How can a small helical protein grip a surface that mixes greasy side chains, charged groups and exposed backbone? Covering nonpolar atoms releases ordered water, but each polar group buried alongside them needs a new partner. The surface here belongs to a DRBM domain-containing protein from sordariomyceta, and the binder is a 63-residue minibinder.

Target sequence: MPSRAHSSSGSSASSTSSWQDRLEEICRGAQLMPPVFQIVSDRRGGRTAWSSRVTVYGQTLAARYWYDGKNLNNAREDAAECAIKWLGTVNDQPRYRSWGTWY

Starting binder: MSDERLEEMIEIFREIIANLRRMMEEARDDGEPYEMLRHLLRRFEGALARALAERARRRAAAQ

In silico complex, binder last:
Amino acid sequence: MPSRAHSSSGSSASSTSSWQDRLEEICRGAQLMPPVFQIVSDRRGGRTAWSSRVTVYGQTLAARYWYDGKNLNNAREDAAECAIKWLGTVNDQPRYRSWGTWY
Amino acid sequence: MSDERLEEMIEIFREIIANLRRMMEEARDDGEPYEMLRHLLRRFEGALARALAERARRRAAAQ
């Protein structure tokens, strides 16, 4: 029996609205490789902050913010949102004001 | 994929295509940036065509 080849379908998809799920759908629809996420860290004054980068078709987009280690998924969501915005499709403009993401 | 989600993807692909065309116009110089954008544009044009074809199949089946 296949042990860990898992279908990966319906994995942790909490909803169809997450930025990571949306980016994956966009890439799949265009027959691109799935997005690849990397976690990065930065240590300052005894505290570690975390962020993410995502690579789409050879382009690496960095998340805007740094997060607590308990919120790594938020870092990946941030990176995915940046990638989607770079592609030029943003459905949720209230979270993106004219001067960036102060909200 | 639901019909609502298919419509969302169609709109997303249209927006991406429009943006890629604009970026290509701004990157008029031949080179790595322009070629990367052109390849992406072709990929998303294909994605849109496939999504529209799927929508047409669903509409025909619903008649």

Every structure and binding outcome here is a computational prediction, not a measured result. Each trial makes two swaps in the binder and is compared with the template, the best design so far, which at first is the starting binder.

Problem 1. Binder R5 forms a salt bridge with target E25, and binder E15 rests on target T89. What follows from R5->E and E15->Q?

Solution. The pair is expected to hurt. Binder E5 has no lasting contact, and Q15 only grazes target G88, V90 and N91. Placing an acid where the salt bridge was is a likely cost.

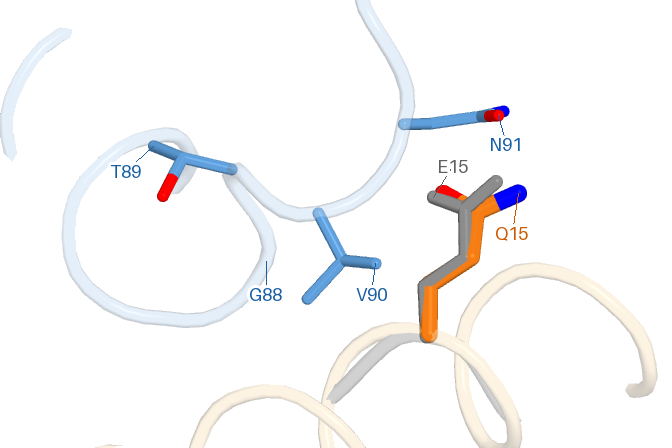
E15->Q, with the old side chain gray, the new one orange, and target G88, T89, V90 and N91 blue. Only one of the repeated predictions is pictured each time, with dashes for its possible hydrogen bonds; the text counts only contacts that most of the models share.

Problem 2. Binder M9 lies against target E25 and I26, and binder M36 against target Y57, Q59 and W86. How do M9->V and M36->Q fare?

Solution. The calculation strongly disfavors them and finds no reliable placement for the binder. Valine may lack the reach, and glutamine may be too polar for the aromatic patch.

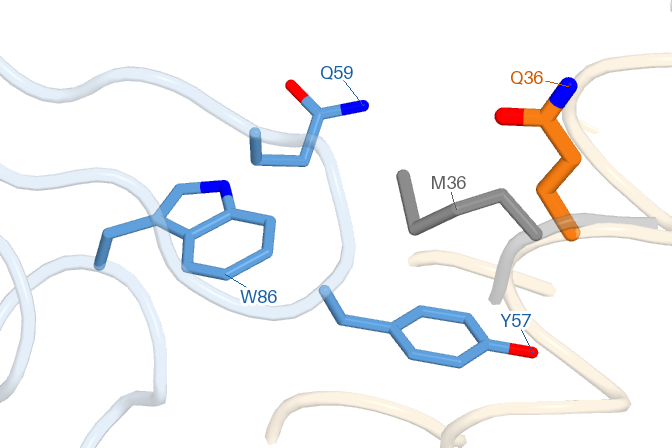
M36->Q on the template's pose, with target Y57, Q59 and W86.

Problem 3. Binder N19 hydrogen-bonds to the backbone of target W86 and L87, while binder A47 sits on target G29 and A30. What do N19->W and A47->M do?

Solution. They are predicted to be very harmful, and the binding geometry becomes uncertain. Tryptophan cannot reproduce the amide's hydrogen bonding, and either larger residue could crowd the target backbone.

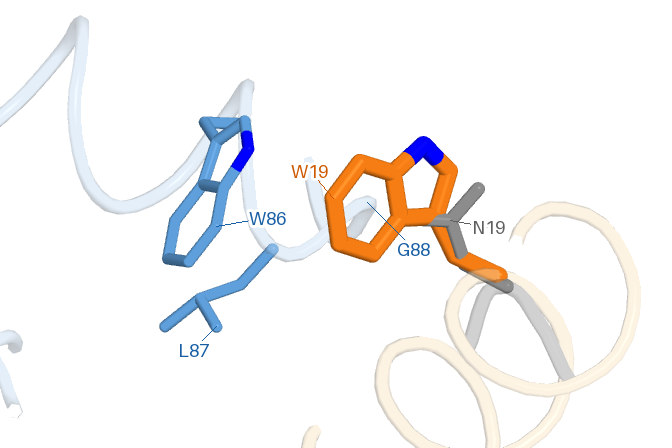
N19->W on the template's pose, with target W86, L87 and G88.

Problem 4. Binder R5 pairs with target E25, and binder M23 brushes target W86. What about R5->Y with M23->V?

Solution. This is expected to hurt badly. Binder Y5 leans on target E25, binder V23 skims target S98, and binder I12 and I16 lose target T89. Touching the acid probably cannot replace pairing with its charge, though V23 may share the blame.

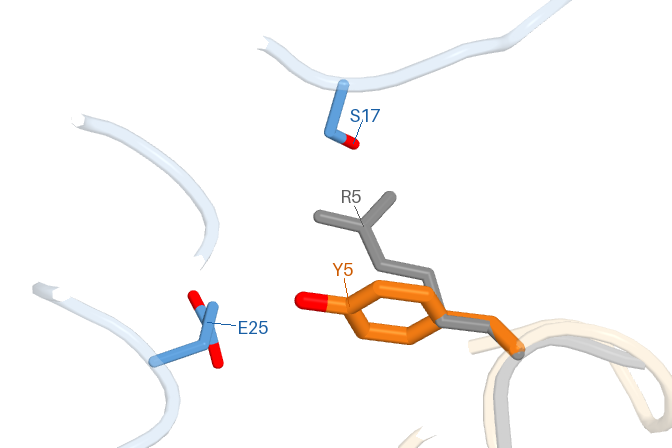
R5->Y, overlaid near target S17 and E25.

Problem 5. Binder E15 contacts target T89. Binder R50 hydrogen-bonds to the backbone of target G29 and lies along target Q31. How are E15->H and R50->L judged?

Solution. They are heavily disfavored by the calculation, which yields no dependable complex. Leucine's side chain cannot donate a hydrogen bond, a plausible cause.

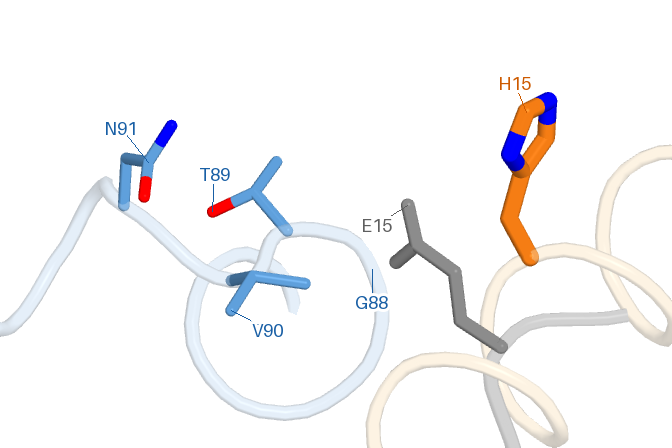
E15->H beside target G88, T89, V90 and N91.

Problem 6. Binder E8 just reaches target R22, and binder R50 meets target G29 and Q31. What if E8->Q accompanies R50->L?

Solution. The combination is predicted to be very harmful, again without a settled pose. The shared R50->L is the natural suspect, although it is never tried alone.

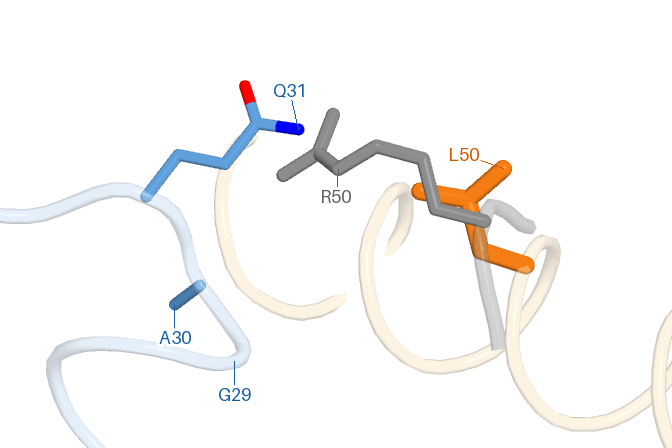
R50->L beside target G29, A30 and Q31.

Problem 7. Binder R5 bridges to target E25, whereas binder L20 has no persistent target contact. What comes of R5->E and L20->I?

Solution. The calculation strongly disfavors them. Neither new residue holds the target. Binder H39 gains a hydrogen bond to target Y57, but binder L40 loses target W86. The penalty exceeds that of trial 1, so the beta-branched isoleucine may disturb the binder's own packing.

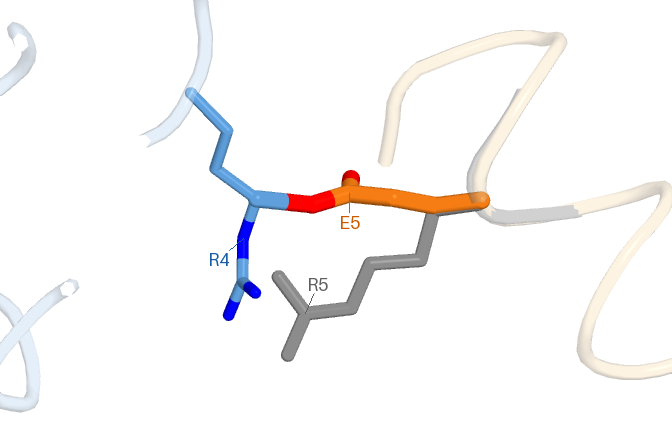
R5->E, overlaid near target R4.

Problem 8. Binder I16 nestles among target I26, L87 and T89, and binder H39 rests on target Y57. What is the effect of I16->T and H39->N?

Solution. They are expected to hurt greatly, with no trustworthy placement. Threonine plausibly covers the nonpolar patch less well and brings a hydroxyl that is costly to bury.

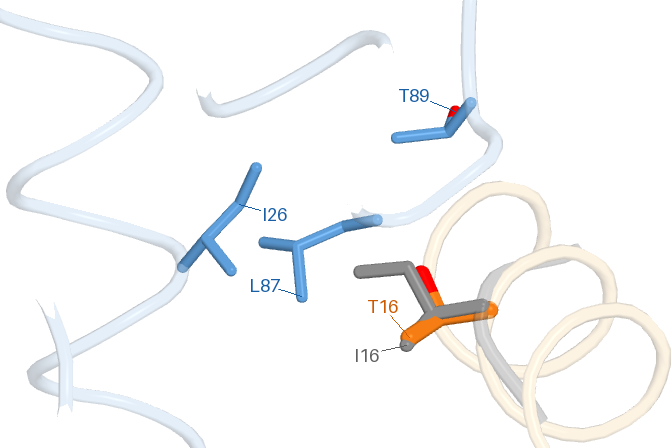
I16->T on the template's pose, with target I26, L87 and T89.

Problem 9. Binder F44 fits among target I26, A30, L32 and L87, and binder R50 bonds to target G29. How do F44->Y and R50->G fare?

Solution. They are predicted to be very harmful, leaving the pose unresolved. Tyrosine may push a hydroxyl into greasy surroundings, while glycine removes a donor side chain and may loosen the helix.

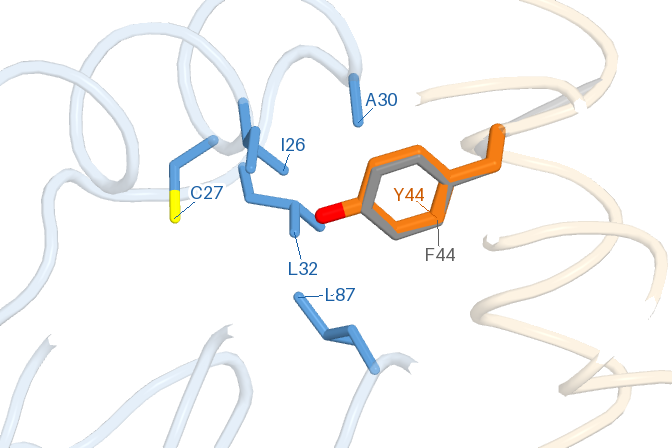
F44->Y on the template's pose, with target I26, C27, A30, L32 and L87.

Problem 10. Binder I16 touches target I26, L87 and T89, and binder R50 touches target G29 and Q31. What happens with I16->Y and R50->E?

Solution. The calculation disfavors them by a wide margin and cannot place the binder reliably. Tyrosine may be too bulky, and glutamate offers no donor to a backbone carbonyl.

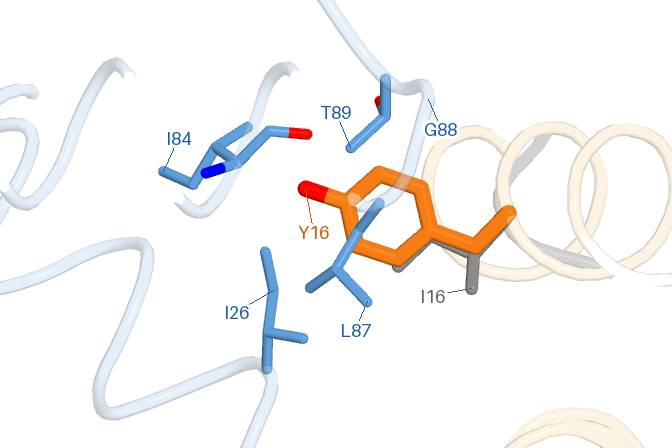
I16->Y on the template's pose, with target I26, I84, L87, G88 and T89.

Problem 11. Binder E8 grazes target R22, and binder F13 covers target G29. What do E8->D and F13->V bring?

Solution. They are expected to hurt severely. Binder D8 gains a salt bridge to target R22, but binder V13 loses steady contact. Binder M23 picks up target W99 and binder H39 bonds to target Y57, while binder I12 and I16 leave target T89 and binder L40 leaves target W86. Losing the ring over glycine probably outweighs the gains.

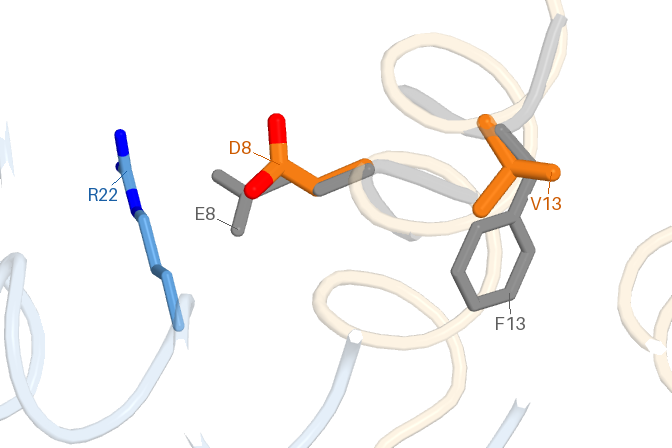
E8->D and F13->V, overlaid with target R22.

Problem 12. Binder E26 makes no lasting target contact, and binder H39 lies on target Y57. What about E26->A and H39->N?

Solution. The pair is predicted to be helpful and enters the template. Binder A26 stays off the target, and N39 only brushes target Y57, so contacts do not explain the gain. Alanine may steady the helix. Since N39 is acceptable here, I16->T looks the likelier culprit in trial 8.

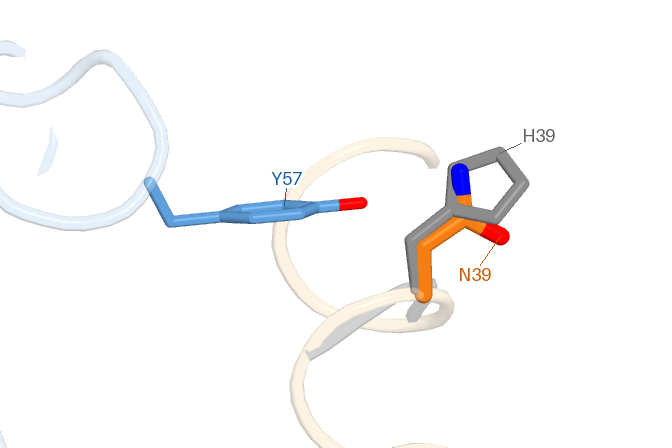
H39->N, overlaid near target Y57.

Problem 13. Binder L37 has no stable target contact, and binder N39 lightly touches target Y57. How are L37->F and N39->V judged?

Solution. They are disfavored by the calculation. Binder V39 settles onto target Y57, but binder I12 loses target R22 and binder N19 loses its bond to target W86. Either swap may shift the helices, trading a local gain for distant losses.

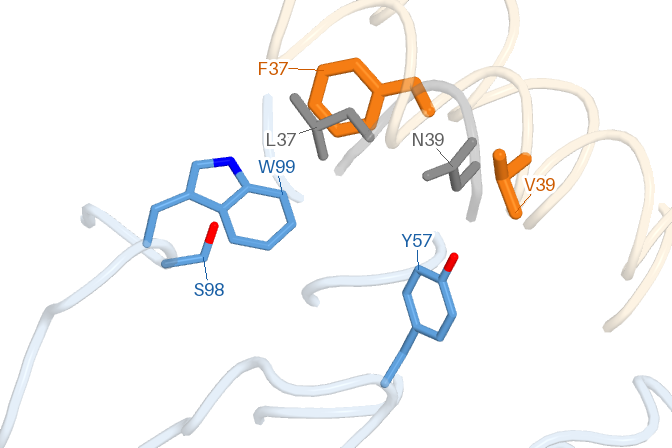
N39->V and L37->F, with target Y57, S98 and W99.

Problem 14. Binder R5 lies against target E25 in a salt bridge, while binder D29, in the loop, has no regular target partner. What follows from R5->K and D29->G?

Solution. They are expected to help, and both are carried forward. Lysine keeps the salt bridge and packing, and the glycine stays off the target. It may ease the turn between helices, but the swaps' contributions cannot be separated.

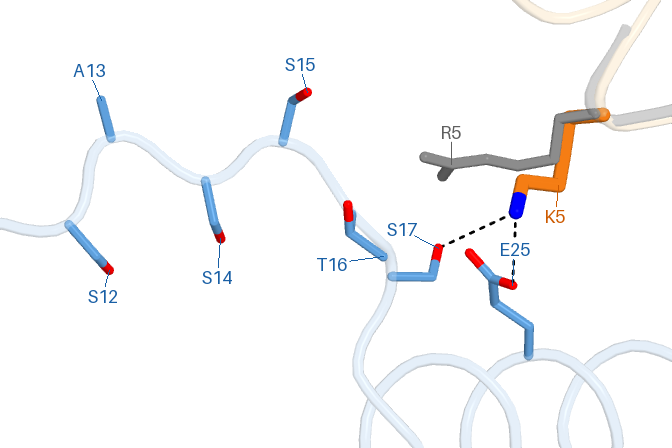
R5->K, with target S12, A13, S14, S15, T16, S17 and E25.

Problem 15. Binder P33 lacks a steady target contact. Binder R43 hydrogen-bonds to the backbone of target Q31 and leans on target L32. What do P33->E and R43->H do?

Solution. The calculation favors them, and the template takes both. Binder H43 bonds to the backbone of target A30 and contacts target L32 and Y57, although binder I12 loses target R22 and binder E15 slips off target T89. A compact ring that hydrogen-bonds may suit this mixed surface. Binder E33, still off the target, could stabilize the start of its helix.

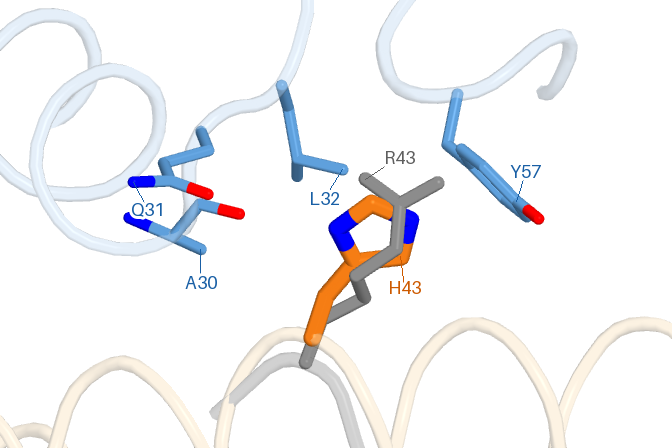
R43->H beside target A30, Q31, L32 and Y57.

Problem 16. Binder M36 rests on target Y57 and Q59, and binder H43 engages target A30, L32 and Y57. How do M36->L and H43->E fare?

Solution. They are predicted to be harmful. Binder L36 only skims its partners, and E43 keeps the packing without the hydrogen bond. Binder K5 gains packing on target E25, but binder L40 loses target L32 and binder F44 loses target L87. Shorter reach and a missing donor are plausible causes.

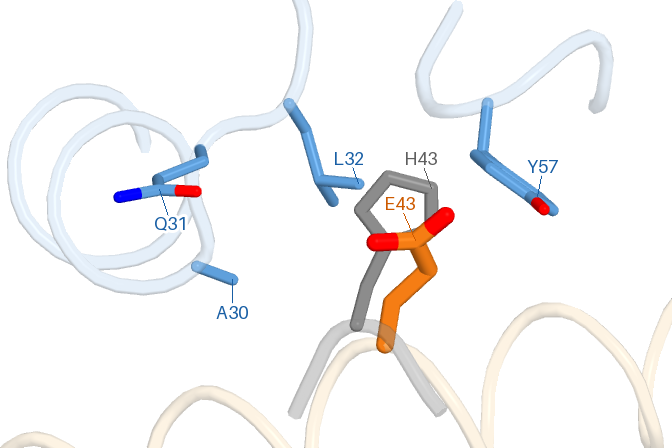
H43->E beside target A30, Q31, L32 and Y57.

Problem 17. Binder I12 touches target I26, and binder F44 touches target I26, A30, L32 and L87. What comes of I12->Y and F44->I?

Solution. These swaps are expected to hurt greatly, and no credible pose emerges. Shape probably matters as well as greasiness: isoleucine may underfill the ring's place, while tyrosine may crowd its neighbors.

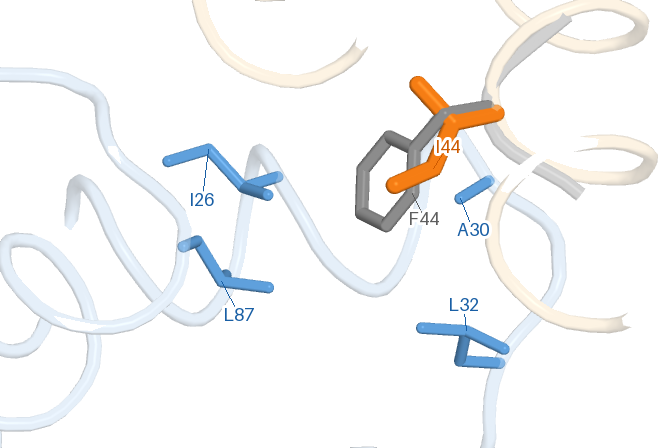
F44->I on the template's pose, with target I26, A30, L32 and L87.

Problem 18. Binder E15 brushes target G88 and P94, and binder A18 has no consistent target contact. What about E15->L and A18->E?

Solution. They are predicted to be harmless but bring no clear gain, so the template stands. Binder L15 merely grazes target G88, and binder E18 finds no partner. Both positions appear peripheral.

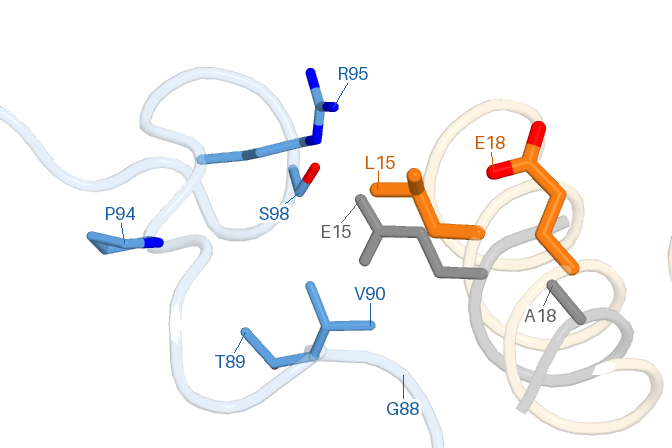
E15->L and A18->E, with target G88, T89, V90, P94, R95 and S98.

Problem 19. Binder E15 skims target G88 and P94, and binder N19 bonds to the backbone of target W86 and L87. What is the effect of E15->K and N19->Y?

Solution. The calculation strongly disfavors them and leaves the placement uncertain. Since position 15 tolerates leucine, suspicion falls on replacing the small amide with a ring, as in trial 3, though lysine may contribute.

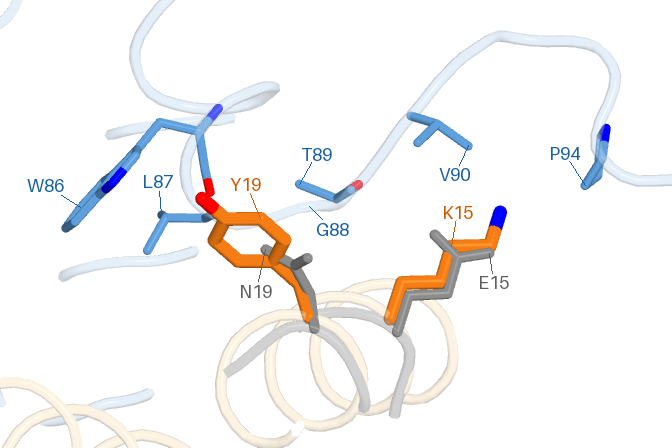
N19->Y and E15->K on the template's pose, with target W86, L87, G88, T89, V90 and P94.

The best design is the template from trial 15, carrying R5->K, E26->A, D29->G, P33->E, H39->N and R43->H. The calculation strongly favors it over the start and models its interface with confidence.

Final binder: MSDEKLEEMIEIFREIIANLRRMMEAARGDGEEYEMLRNLLRHFEGALARALAERARRRAAAQ

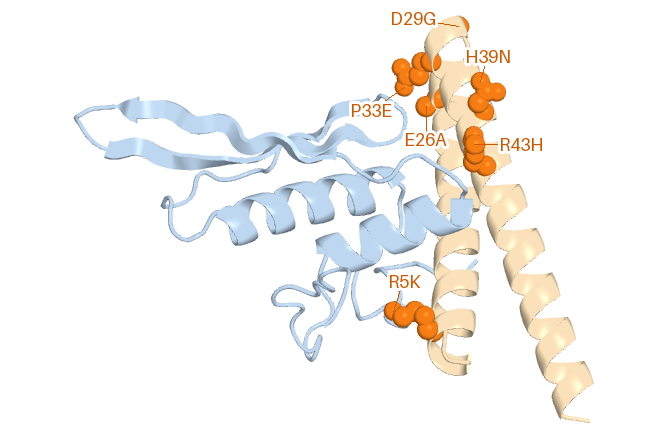
The final complex, with the target pale blue, the binder pale orange and side chains that differ from the start as orange spheres.

The predictions favor a closely fitted nonpolar center. Binder F44 sits among target I26, A30, L32 and L87, flanked by binder M9, I12 and I16, while binder M36 and L40 cover the region of target Y57 and W86. Over target G29 and A30, the preferred design keeps a ring at binder position 13 and a small residue at 47.

Around that center, they favor hydrogen bonds to the target's backbone: binder N19 to target W86 and L87, binder H43 to target A30, and binder R50 to target G29. A positive residue at binder position 5 complements target E25, and binder E8 pairs with target R22. Asparagine is accommodated at binder position 39, beside target Y57.

Disfavored designs resize the central side chains or make them polar, put rings at position 19, remove the donors at 43 or 50, or lose the positive charge at 5. Because every swap has a partner, each of these preferences is an inference, and a new contact is best weighed against what the rest of the modelled interface gives up.